# Nanobody swaps against a helix-and-loop site on a bacteriocin-protection protein

## The problem this site poses

The target is a bacteriocin-protection protein, and the binder is a nanobody of 123 residues. The site combines three kinds of surface: a nonpolar strip along helices, a rim of charged side chains, and a loop whose backbone is open to hydrogen bonding. A binder has to cover the first without leaving the other two unsatisfied.

Target sequence: MARRGTRLSTKTAPSTPITTSRSTPAARVTNKDPETISFPSPTDFNAWLLTNGTTTPSGIWLKIAKKASCIPSVSYDEAIDTALCHGWIDGQRKVLDGNYFVQRFTPRRRNSLWSKRNVDKAAALVAAGRMHDTGMAEVDAARADGRWDSAYAGPATMQVPADFAAALQMNQKAGEAFERLGRSARFPFLWRVTTAKKEETRRRRIDTFVEMLARGETLT

Starting binder sequence: QVKLEESGGGSVQAGGSLRLSCAASGHTSSRYSMGWFRQVPGKEREGVARIYVPFGFTWYADSVRDRFTISQDNAKNTVYLQMNSLKLEDTAIYYCTLEKYRGGFGPESADVWGQGTQVTVSS

This is the structural model for those sequences.
């Protein structure tokens, strides 16, 4: 009877991520530096997100092999789709070396804006049945507070709501500051006013924004 | 208990159009998708198009994207597949499907299948 070695045939995780970042145990009291991890396939990334996606608020640097390297790796396009399925989103890219680049992936933050690209991708992923509950929760939240529909409107077409316009007219400094803003700088104000769900919240945001503008401040 | 009533198949020359219909009855779930799979004899069934009915979100296989359009009429509990610019390769049996949304598994299965509708594209 042949005896099998348990260490050689045992896997505790469905993927074999390669972790290249760490923090000193004594230095990480309340947070952790994002790990740098690679996956050979979107299936392995998905398995990692199933296990870790709700317990990794700092996100990861996803190490993606360049095509020329011939190293098995999840592609960037595959990673975006996989991340969206779990309520995660891509961010900054950095060069690593001749074989890899690293791509930031994090859980989506509350109230983060949705791009048209990501709305279109997420809609297709829902329709394909690929969206997990955590990803669906982010879609539901964005649809409920207007961020979903705002992705299609874009900055170029958003109008100043009548109540905000009236408040700006009543404060000359704020009105003049708002008129000096370019389209891109106006958009955060308009979006937050138009997406307020309660009249109380909407009024409070208008009052706050008028005061900010009167002081020469802007939103990022 | 859920029933799918299909219609609209037939024969058409390449470059032509057909519209498939599928009406659902007896359905009780609030989160569900409807759509079509197709099967060429000797091959596995493949997903063609799906719609997540509560939101109207659509998905298409790459082979039919921009040529096929799935839509819904909620008043009639019916989905439609408009098939334009048909090719010889589109010849297949088309099955209307319904799936309770479970998430994470993709379009590889369905809970309910229609009887199938033949679509034949000729040169």
């Amino acid at each position: 009877m042949a005896r099998r070695g348990t260490r050689l045939s045992t896997k505790t995780a469905p993927s074999t991520p390669i972790t290249t970042s760490r923090s000193t145990p004594a230095a990480r009291v309340t947070n952790k530096d994002p790990e740098t991890i690679s996956f050979p396939s979107p299936t392995d990334f998905n398995a990692w997100l199933l296990t870790n996606g709700t317990t990794t608020p700092s996100g990861i640097w996803l190490k993606i092999a360049k095509k020329a390297s011939c190293i098995p790796s999840v592609s960037y396009d595959e990673a975006i789709d996989t991340a969206l399925c779990h309520g995660w989103i891509d961010g900054q890219r950095k060069v690593l070396d001749g074989n890899y680049f690293v791509q930031r992936f994090t859980p989506r933050r509350r109230n983060s804006l949705w791009s048209k690209r990501n709305v279109d991708k997420a809609a297709a992923l829902v329709a394909a049945g690929r969206m997990h509950d955590t990803g669906m929760a982010e879609v539901d939240a964005a649809r409920a507070d207007g961020r979903w529909d705002s992705a299609y409107a874009g900055p170029a077409t958003m109008q100043v709501p009548a109540d905000f316009a009236a408040a700006l007219q009543m404060n000359q400094k704020a009105g003049e500051a708002f008129e000096r803003l370019g389209r891109s700088a106006r958009f955060p104000f308009l979006w937050r006013v138009t997406t307020a769900k309660k009249e109380e919240t909407r009024r409070r945001r208008i009052d706050t924004f008028v005061e900010m503008l009167a002081r020469g401040e802007t939103l990022t | 208990q859920v029933k799918l009533e299909e219609s609209g198949g037939g024969s058409v020359q390449a470059g032509g159009s057909l519209r498939l219909s599928c009406a659902a009855s007896g359905h009780t779930s609030s989160r569900y998708s409807m759509g079509w799979f197709r099967q060429v004899p000797g091959k596995e069934r493949e997903g063609v198009a799906r719609i997540y009915v509560p939101f109207g979100f659509t998905w298409y296989a790459d082979s039919v994207r921009d040529r096929f359009t799935i839509s819904q009429d909620n008043a009639k509990n019916t989905v439609y597949l408009q098939m334009n610019s048909l090719k010889l390769e589109d010849t297949a049996i088309y099955y209307c499907t319904l799936e309770k949304y479970r998430g994470g598994f993709g379009p590889e299965s369905a809970d309910v299948w229609g009887q199938g509708t033949q679509v034949t594209v000729s040169s």

Residues are numbered sequentially along each chain, not by an antibody scheme. No binding has been measured here: every structure and every effect described is a computed prediction.

On the target, A123, V126, A127, A128, M136, V139 and W148 supply the nonpolar strip, D133, D140 and R143 the charge, and G129 to H132 the loop. In the starting binder, CDR2 covers the strip with Y52, F57 and W59, rests F55 on R143, and hydrogen-bonds the backbone of A127 through the R50 side chain. In CDR3, Y101 packs near V126 and M136, while G104, F105 and G106 pair backbone to backbone with G129.

## G103L

Our model estimates that G103L diminishes binding. In the starting binder, CDR3 residue G103 only grazes target residues G129 and M131. L103 instead packs against D133, the pose shifts, and G104 and F105 lose their backbone hydrogen bonds to G129. A likely reason is that a bulky nonpolar side chain gains little beside an acid. The starting binder remains the best design so far.

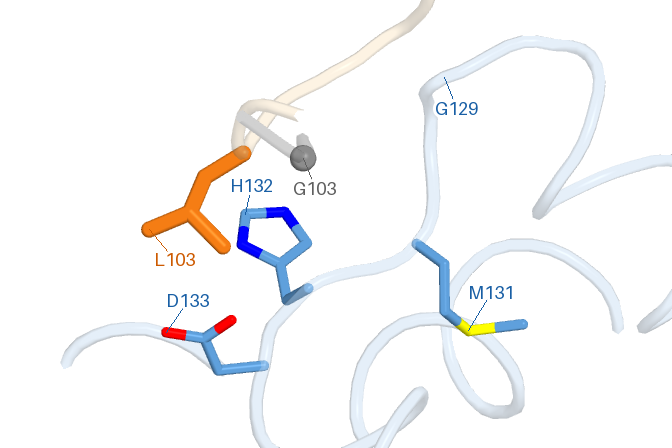
Close-up of G103L, with the old side chain gray, the new one orange, and target residues G129, M131, H132 and D133 blue. In every panel, a dashed line is a polar contact in that particular model; the text follows the consensus of the predictions, so the two can differ.

## F55E, W59L and G103N

Carrying F55E, W59L and G103N, the binder is probably a much weaker binder than the best design so far, which stays in place. F55 had packed on target R143 and W59 on A127 and A128, with G103 at the loop's edge. The model finds no placement it trusts for the new version, so its contacts are unknown. Losing two aromatic rings at once may matter, but the three swaps cannot be separated.

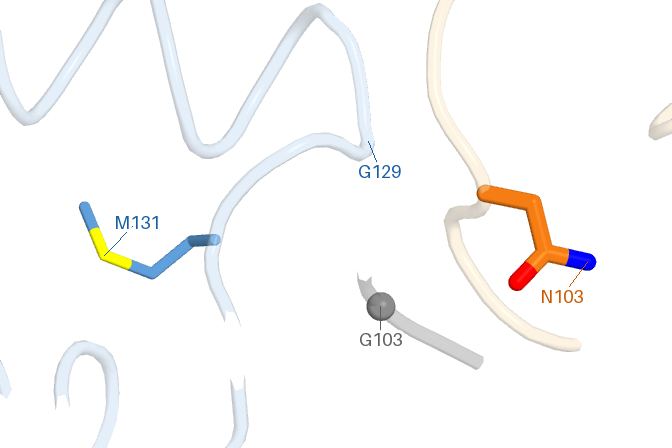
Close-up of G103N, the variant laid onto the earlier design's pose, with target residues G129 and M131.

## F55Q

The F55Q variant binds the target much worse, probably, and is not carried forward. This swap stands alone, so the predicted loss belongs to position 55. F55 lays its ring on target R143; with Q55, the model no longer settles on a reliable pose. Glutamine is polar and has no ring, which plausibly makes it a poor replacement for that packing.

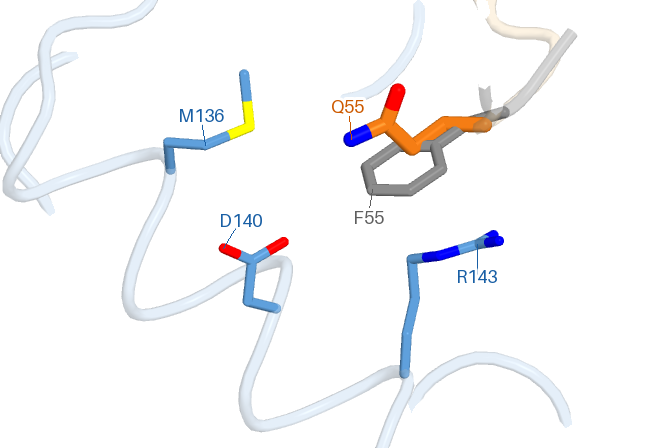
Close-up of F55Q, the variant laid onto the earlier design's pose, with target residues M136, D140 and R143.

## F55M, E99I and K100N

Our model estimates that F55M, E99I and K100N together leave binding about unchanged, so the best design so far stays. M55 packs on target V139, R143 and W148, a sign that a long nonpolar side chain can also cover this area. Residues 99 and 100 make no steady target contact before or after.

The pose shifts, and contacts are traded. Binder R31 now packs on M136, R102 packs on H132, and Y101 hydrogen-bonds D133. In exchange, Y101 loses its packing on G129 and its bond to the M131 backbone, and G104 loses its backbone bond to G129.

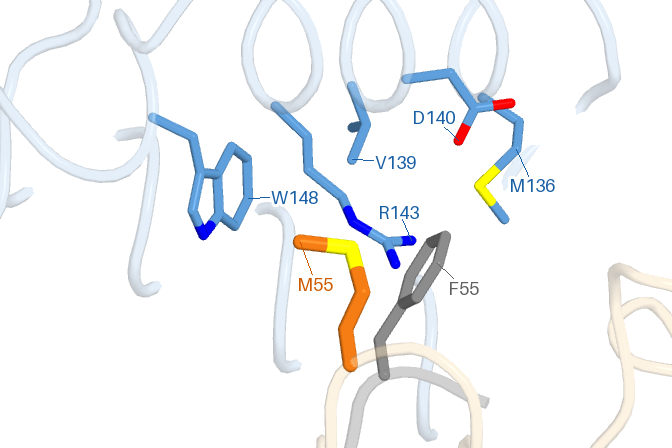
Close-up of F55M, with target residues M136, V139, D140, R143 and W148.

## W59K and Y101L

Carrying W59K and Y101L, the binder is probably much weaker than the best design so far, which is kept. W59 had covered target A127 and A128. Y101 had packed on V126, G129, M131 and M136 while its side chain hydrogen-bonded the M131 backbone. No dependable pose emerges for the pair. Leucine is nonpolar but cannot make that hydrogen bond, and lysine brings charge to a patch of alanines; either could contribute.

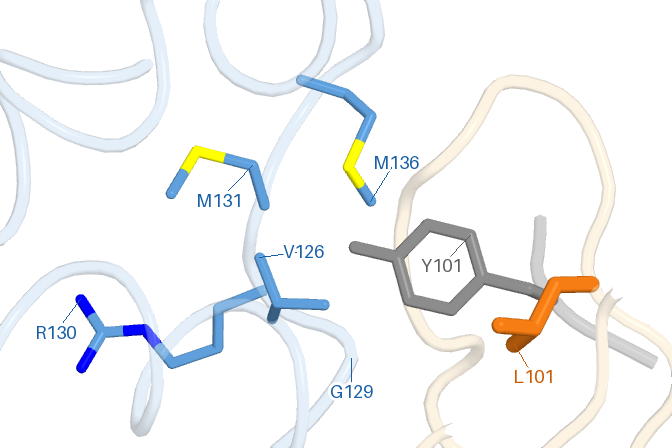
Close-up of Y101L, the variant laid onto the earlier design's pose, with target residues V126, G129, R130, M131 and M136.

## Y101K and G106A

The variant with Y101K and G106A binds the target much worse, probably, and is dropped. The first swap removes the same tyrosine ring from the target's V126 and M136; the second alters a glycine whose backbone bonds to G129. The model cannot place this binder with confidence. A charged lysine is an unlikely match for nonpolar neighbors, though G106A may share the blame.

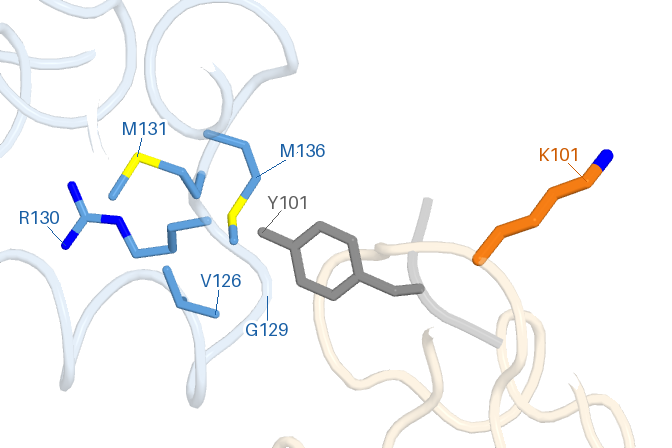
Close-up of Y101K, with target residues V126, G129, R130, M131 and M136.

## F57Y

Our model estimates that F57Y boosts binding, and this candidate becomes the best design so far. F57 sits in CDR2 over target A123, V126, V139 and W148. Y57 keeps most of that packing, exchanges V139 for A127, and adds hydrogen bonds to R143 and W148. P107 loses its packing on A128. The likely gain is a hydroxyl that finds polar partners while the ring stays on the nonpolar strip.

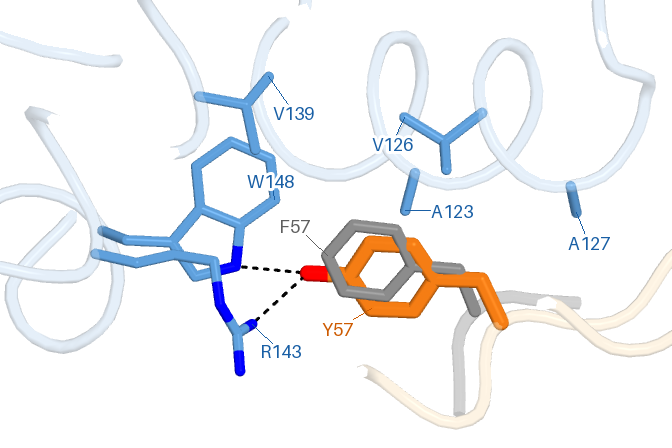
Close-up of F57Y, with target residues A123, V126, A127, V139, R143 and W148.

## R31K, R50S and G103L

Carrying R31K, R50S and G103L, the binder is probably a much weaker one than the best design so far, which stands. In that design, R31 in CDR1 packs on target M136 and forms a salt bridge with D140, and R50 hydrogen-bonds the A127 backbone. The new version has no pose the model can vouch for. Serine is much shorter than arginine and may not reach A127, but the swaps came together and none can be singled out.

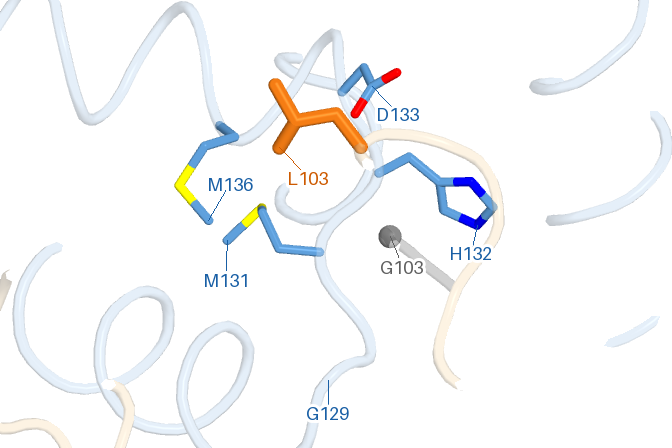
Close-up of G103L, the variant laid onto the earlier design's pose, with target residues G129, M131, H132, D133 and M136.

## Y57G and F105A

The variant with Y57G and F105A binds the target much worse, probably, and is set aside. Y57 had packed on target A123, V126, A127 and W148 and hydrogen-bonded R143 and W148. F105 had contributed a backbone bond to G129. The modelled pose is now unreliable. Glycine has no side chain with which to cover the strip, a plausible cause, though F105A is not ruled out.

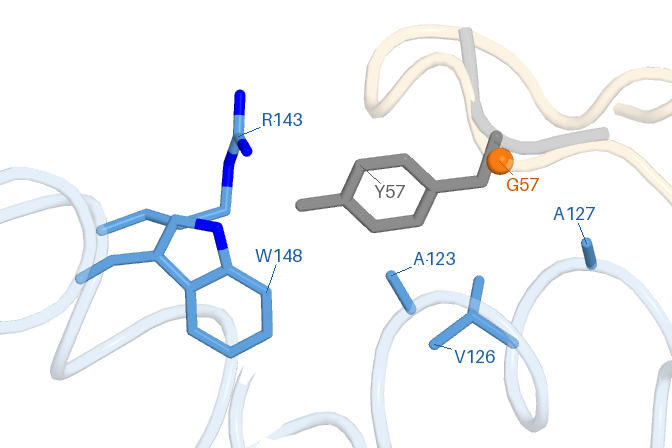
Close-up of Y57G, the variant laid onto the earlier design's pose, with target residues A123, V126, A127, R143 and W148.

## F55Y, Y57F and S109I

Our model estimates that F55Y, Y57F and S109I together boost binding, and this candidate becomes the best design so far. Y55 still packs on target R143, adds packing on V139, and hydrogen-bonds D140. F57 gives up the hydrogen bonds to R143 and W148 but still packs on A123, V126 and W148. Residue 109 touches nothing on the target in either version. The new polar contact at D140 may outweigh those lost at position 57, but the trio does not isolate it.

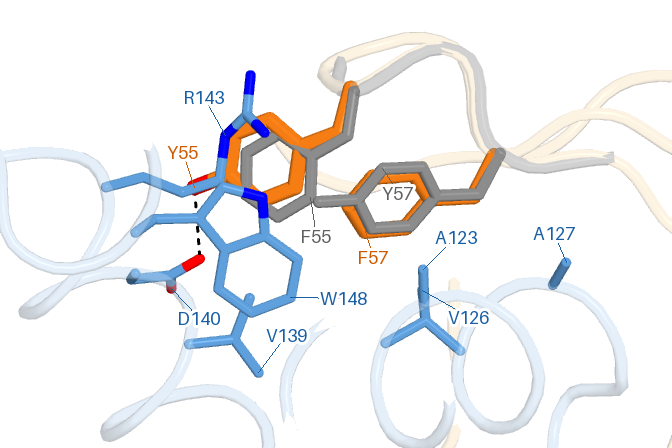
Close-up of Y57F and F55Y, the old binder laid onto the new pose, with target residues A123, V126, A127, V139, D140, R143 and W148.

## Y52F, Y101R and G103H

Carrying Y52F, Y101R and G103H, the binder is probably much weaker than the best design so far, which is retained. Y52 had packed on target V126 and M136, and Y101 on those two plus G129 and M131. After a shift in pose, F52 and R101 each make only slight contact with A127, and H103 makes none that lasts. Y55 trades V139 for M136. Arginine's charge probably suits the nonpolar patch poorly, but the three effects are entangled.

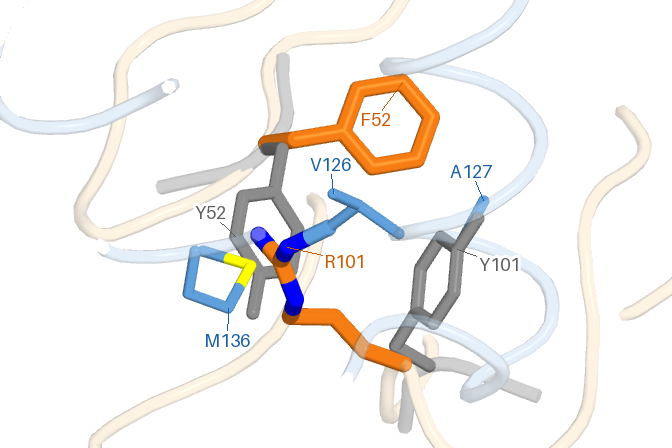
Close-up of Y101R and Y52F, the old binder laid onto the new pose, with target residues V126, A127 and M136.

## Y55S

The Y55S variant binds the target worse, probably, so it is not adopted. Y55 packs on target V139 and R143 and hydrogen-bonds D140. S55 keeps only a light touch on R143. Serine does carry a hydroxyl, so the likely shortfall is size: it is too small to replace the ring. With no other swap present, the predicted loss belongs to this position.

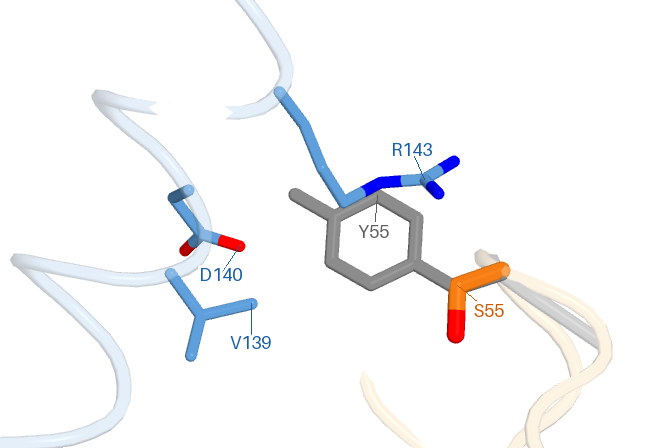
Close-up of Y55S, with target residues V139, D140 and R143.

## F57I

Our model estimates that F57I strongly diminishes binding, and the best design so far is unchanged. F57 packs on target A123, V126 and W148. I57 is also nonpolar, yet the model offers no trustworthy pose for it. What isoleucine lacks is the broad aromatic ring, which is probably what this position needs. Again, a single swap carries the whole effect.

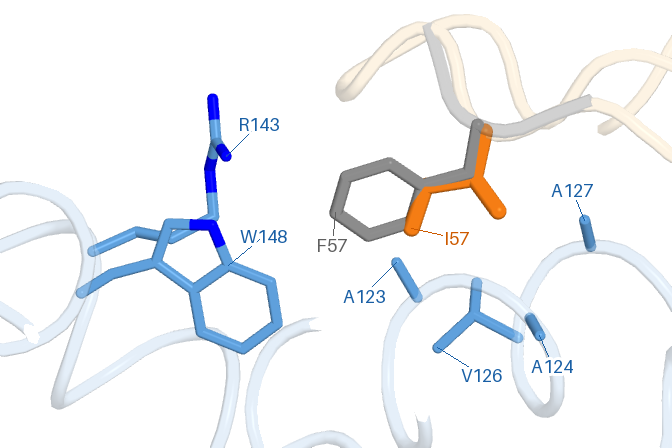
Close-up of F57I, the variant laid onto the earlier design's pose, with target residues A123, A124, V126, A127, R143 and W148.

## R31P, G103S and G104S

Carrying R31P, G103S and G104S, the binder is probably a much weaker binder than the best design so far, which remains. There, R31 bridges to both D133 and D140 on the target and packs on M136, while G104 holds a backbone bond to G129. The pose of the new version is too uncertain to read. Proline has no charge to offer the two acids, one plausible cause among three swaps.

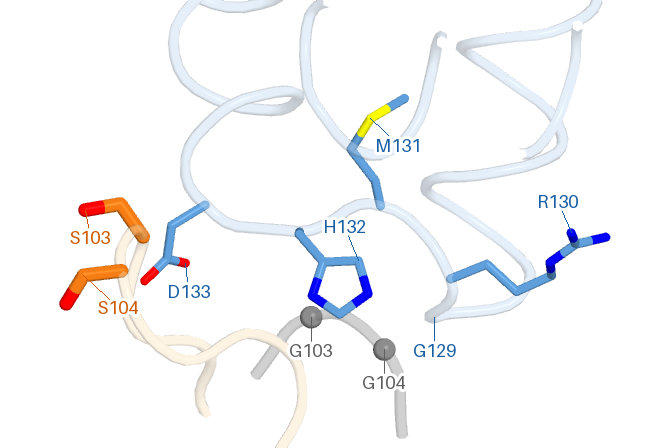
Close-up of G104S and G103S, the variant laid onto the earlier design's pose, with target residues G129, R130, M131, H132 and D133.

## R31Y, Y55F and G103L

The variant with R31Y, Y55F and G103L binds the target much worse, probably, and goes no further. R31Y removes the positive charge facing target D133 and D140, and Y55F removes the hydroxyl that bonds D140. The model commits to no pose. Weaker pairing with the target's acids is a reasonable inference, but G103L may also contribute.

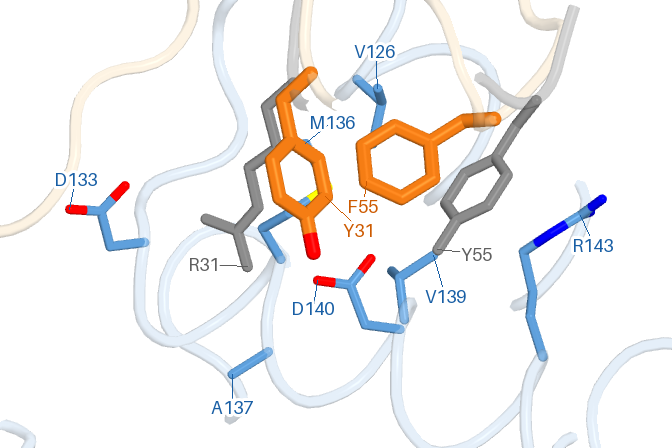
Close-up of Y55F and R31Y, the variant laid onto the earlier design's pose, with target residues V126, D133, M136, A137, V139, D140 and R143.

## T58Q and G103S

Our model estimates that T58Q and G103S together boost binding, and this candidate replaces the best design so far. S103 packs on target H132 and D133, and its side chain hydrogen-bonds H132 and the D133 backbone. Q58 only skims A123, A124 and A127, where T58 had skimmed A127.

The pose shifts. Y101 gains hydrogen bonds to D133 and to the backbones of H132 and D133, but loses its packing on V126 and G129; G104 loses its backbone bond to G129. A small polar side chain plausibly suits this polar stretch of loop, though T58Q is not excluded as a contributor.

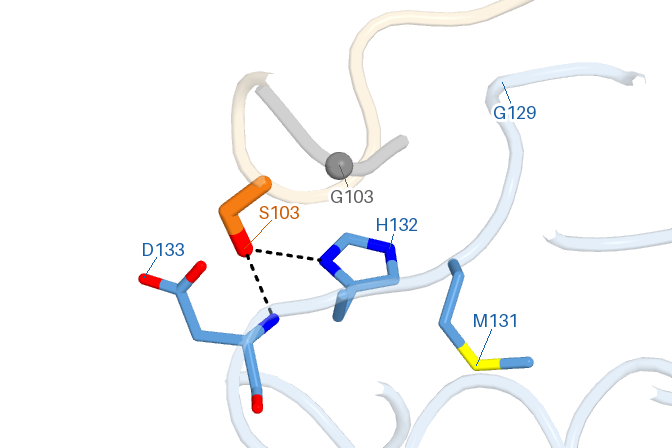
Close-up of G103S, with target residues G129, M131, H132 and D133.

## The overall best design

The T58Q and G103S candidate is the overall best. Relative to the starting binder it carries F55Y, T58Q, G103S and S109I, with phenylalanine back at position 57. It is predicted to bind far better than the start, and its modelled interface is confident.

Final binder sequence: QVKLEESGGGSVQAGGSLRLSCAASGHTSSRYSMGWFRQVPGKEREGVARIYVPYGFQWYADSVRDRFTISQDNAKNTVYLQMNSLKLEDTAIYYCTLEKYRSGFGPEIADVWGQGTQVTVSS

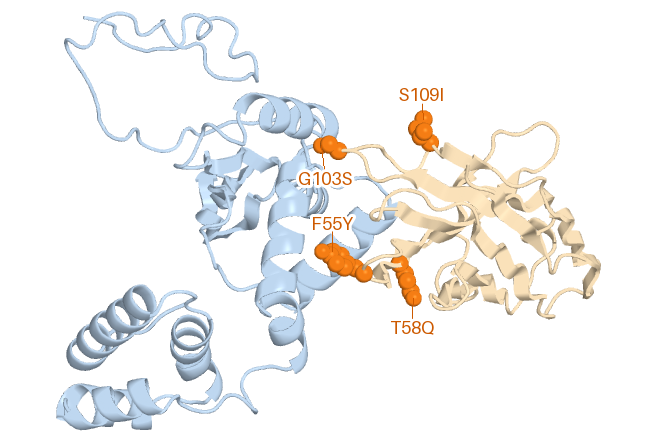
The whole final complex, target pale blue and binder pale orange, with the side chains that differ from the start as orange spheres.

## What this target wants from a binder

The predictions favor an aromatic side chain at position 57, over the target's A123, V126 and W148. Phenylalanine and tyrosine both serve; isoleucine alone costs a great deal.

Position 55 favors a large side chain over V139 and R143. Tyrosine can also reach D140, and methionine appears tolerable, while serine and glutamine each lose on their own.

Position 101 favors tyrosine, which combines a ring with hydrogen bonding to the loop. Leucine, lysine and arginine all appear in much weaker candidates, though always alongside other swaps.

Position 103 favors something small. Leucine loses alone; serine features in the best design but also in a failed group, so its value depends on context or on its companions.

Arginine at 31 faces D133 and D140, and every group that replaces it fares much worse. R50, Y52 and W59 also hold contacts worth keeping, as do the backbone bonds of residues 104 to 106, but none of these has been tested alone.

The things to avoid, then, are shrinking the aromatic cover on the helices, placing charge against the nonpolar strip, and putting bulky nonpolar groups beside D133.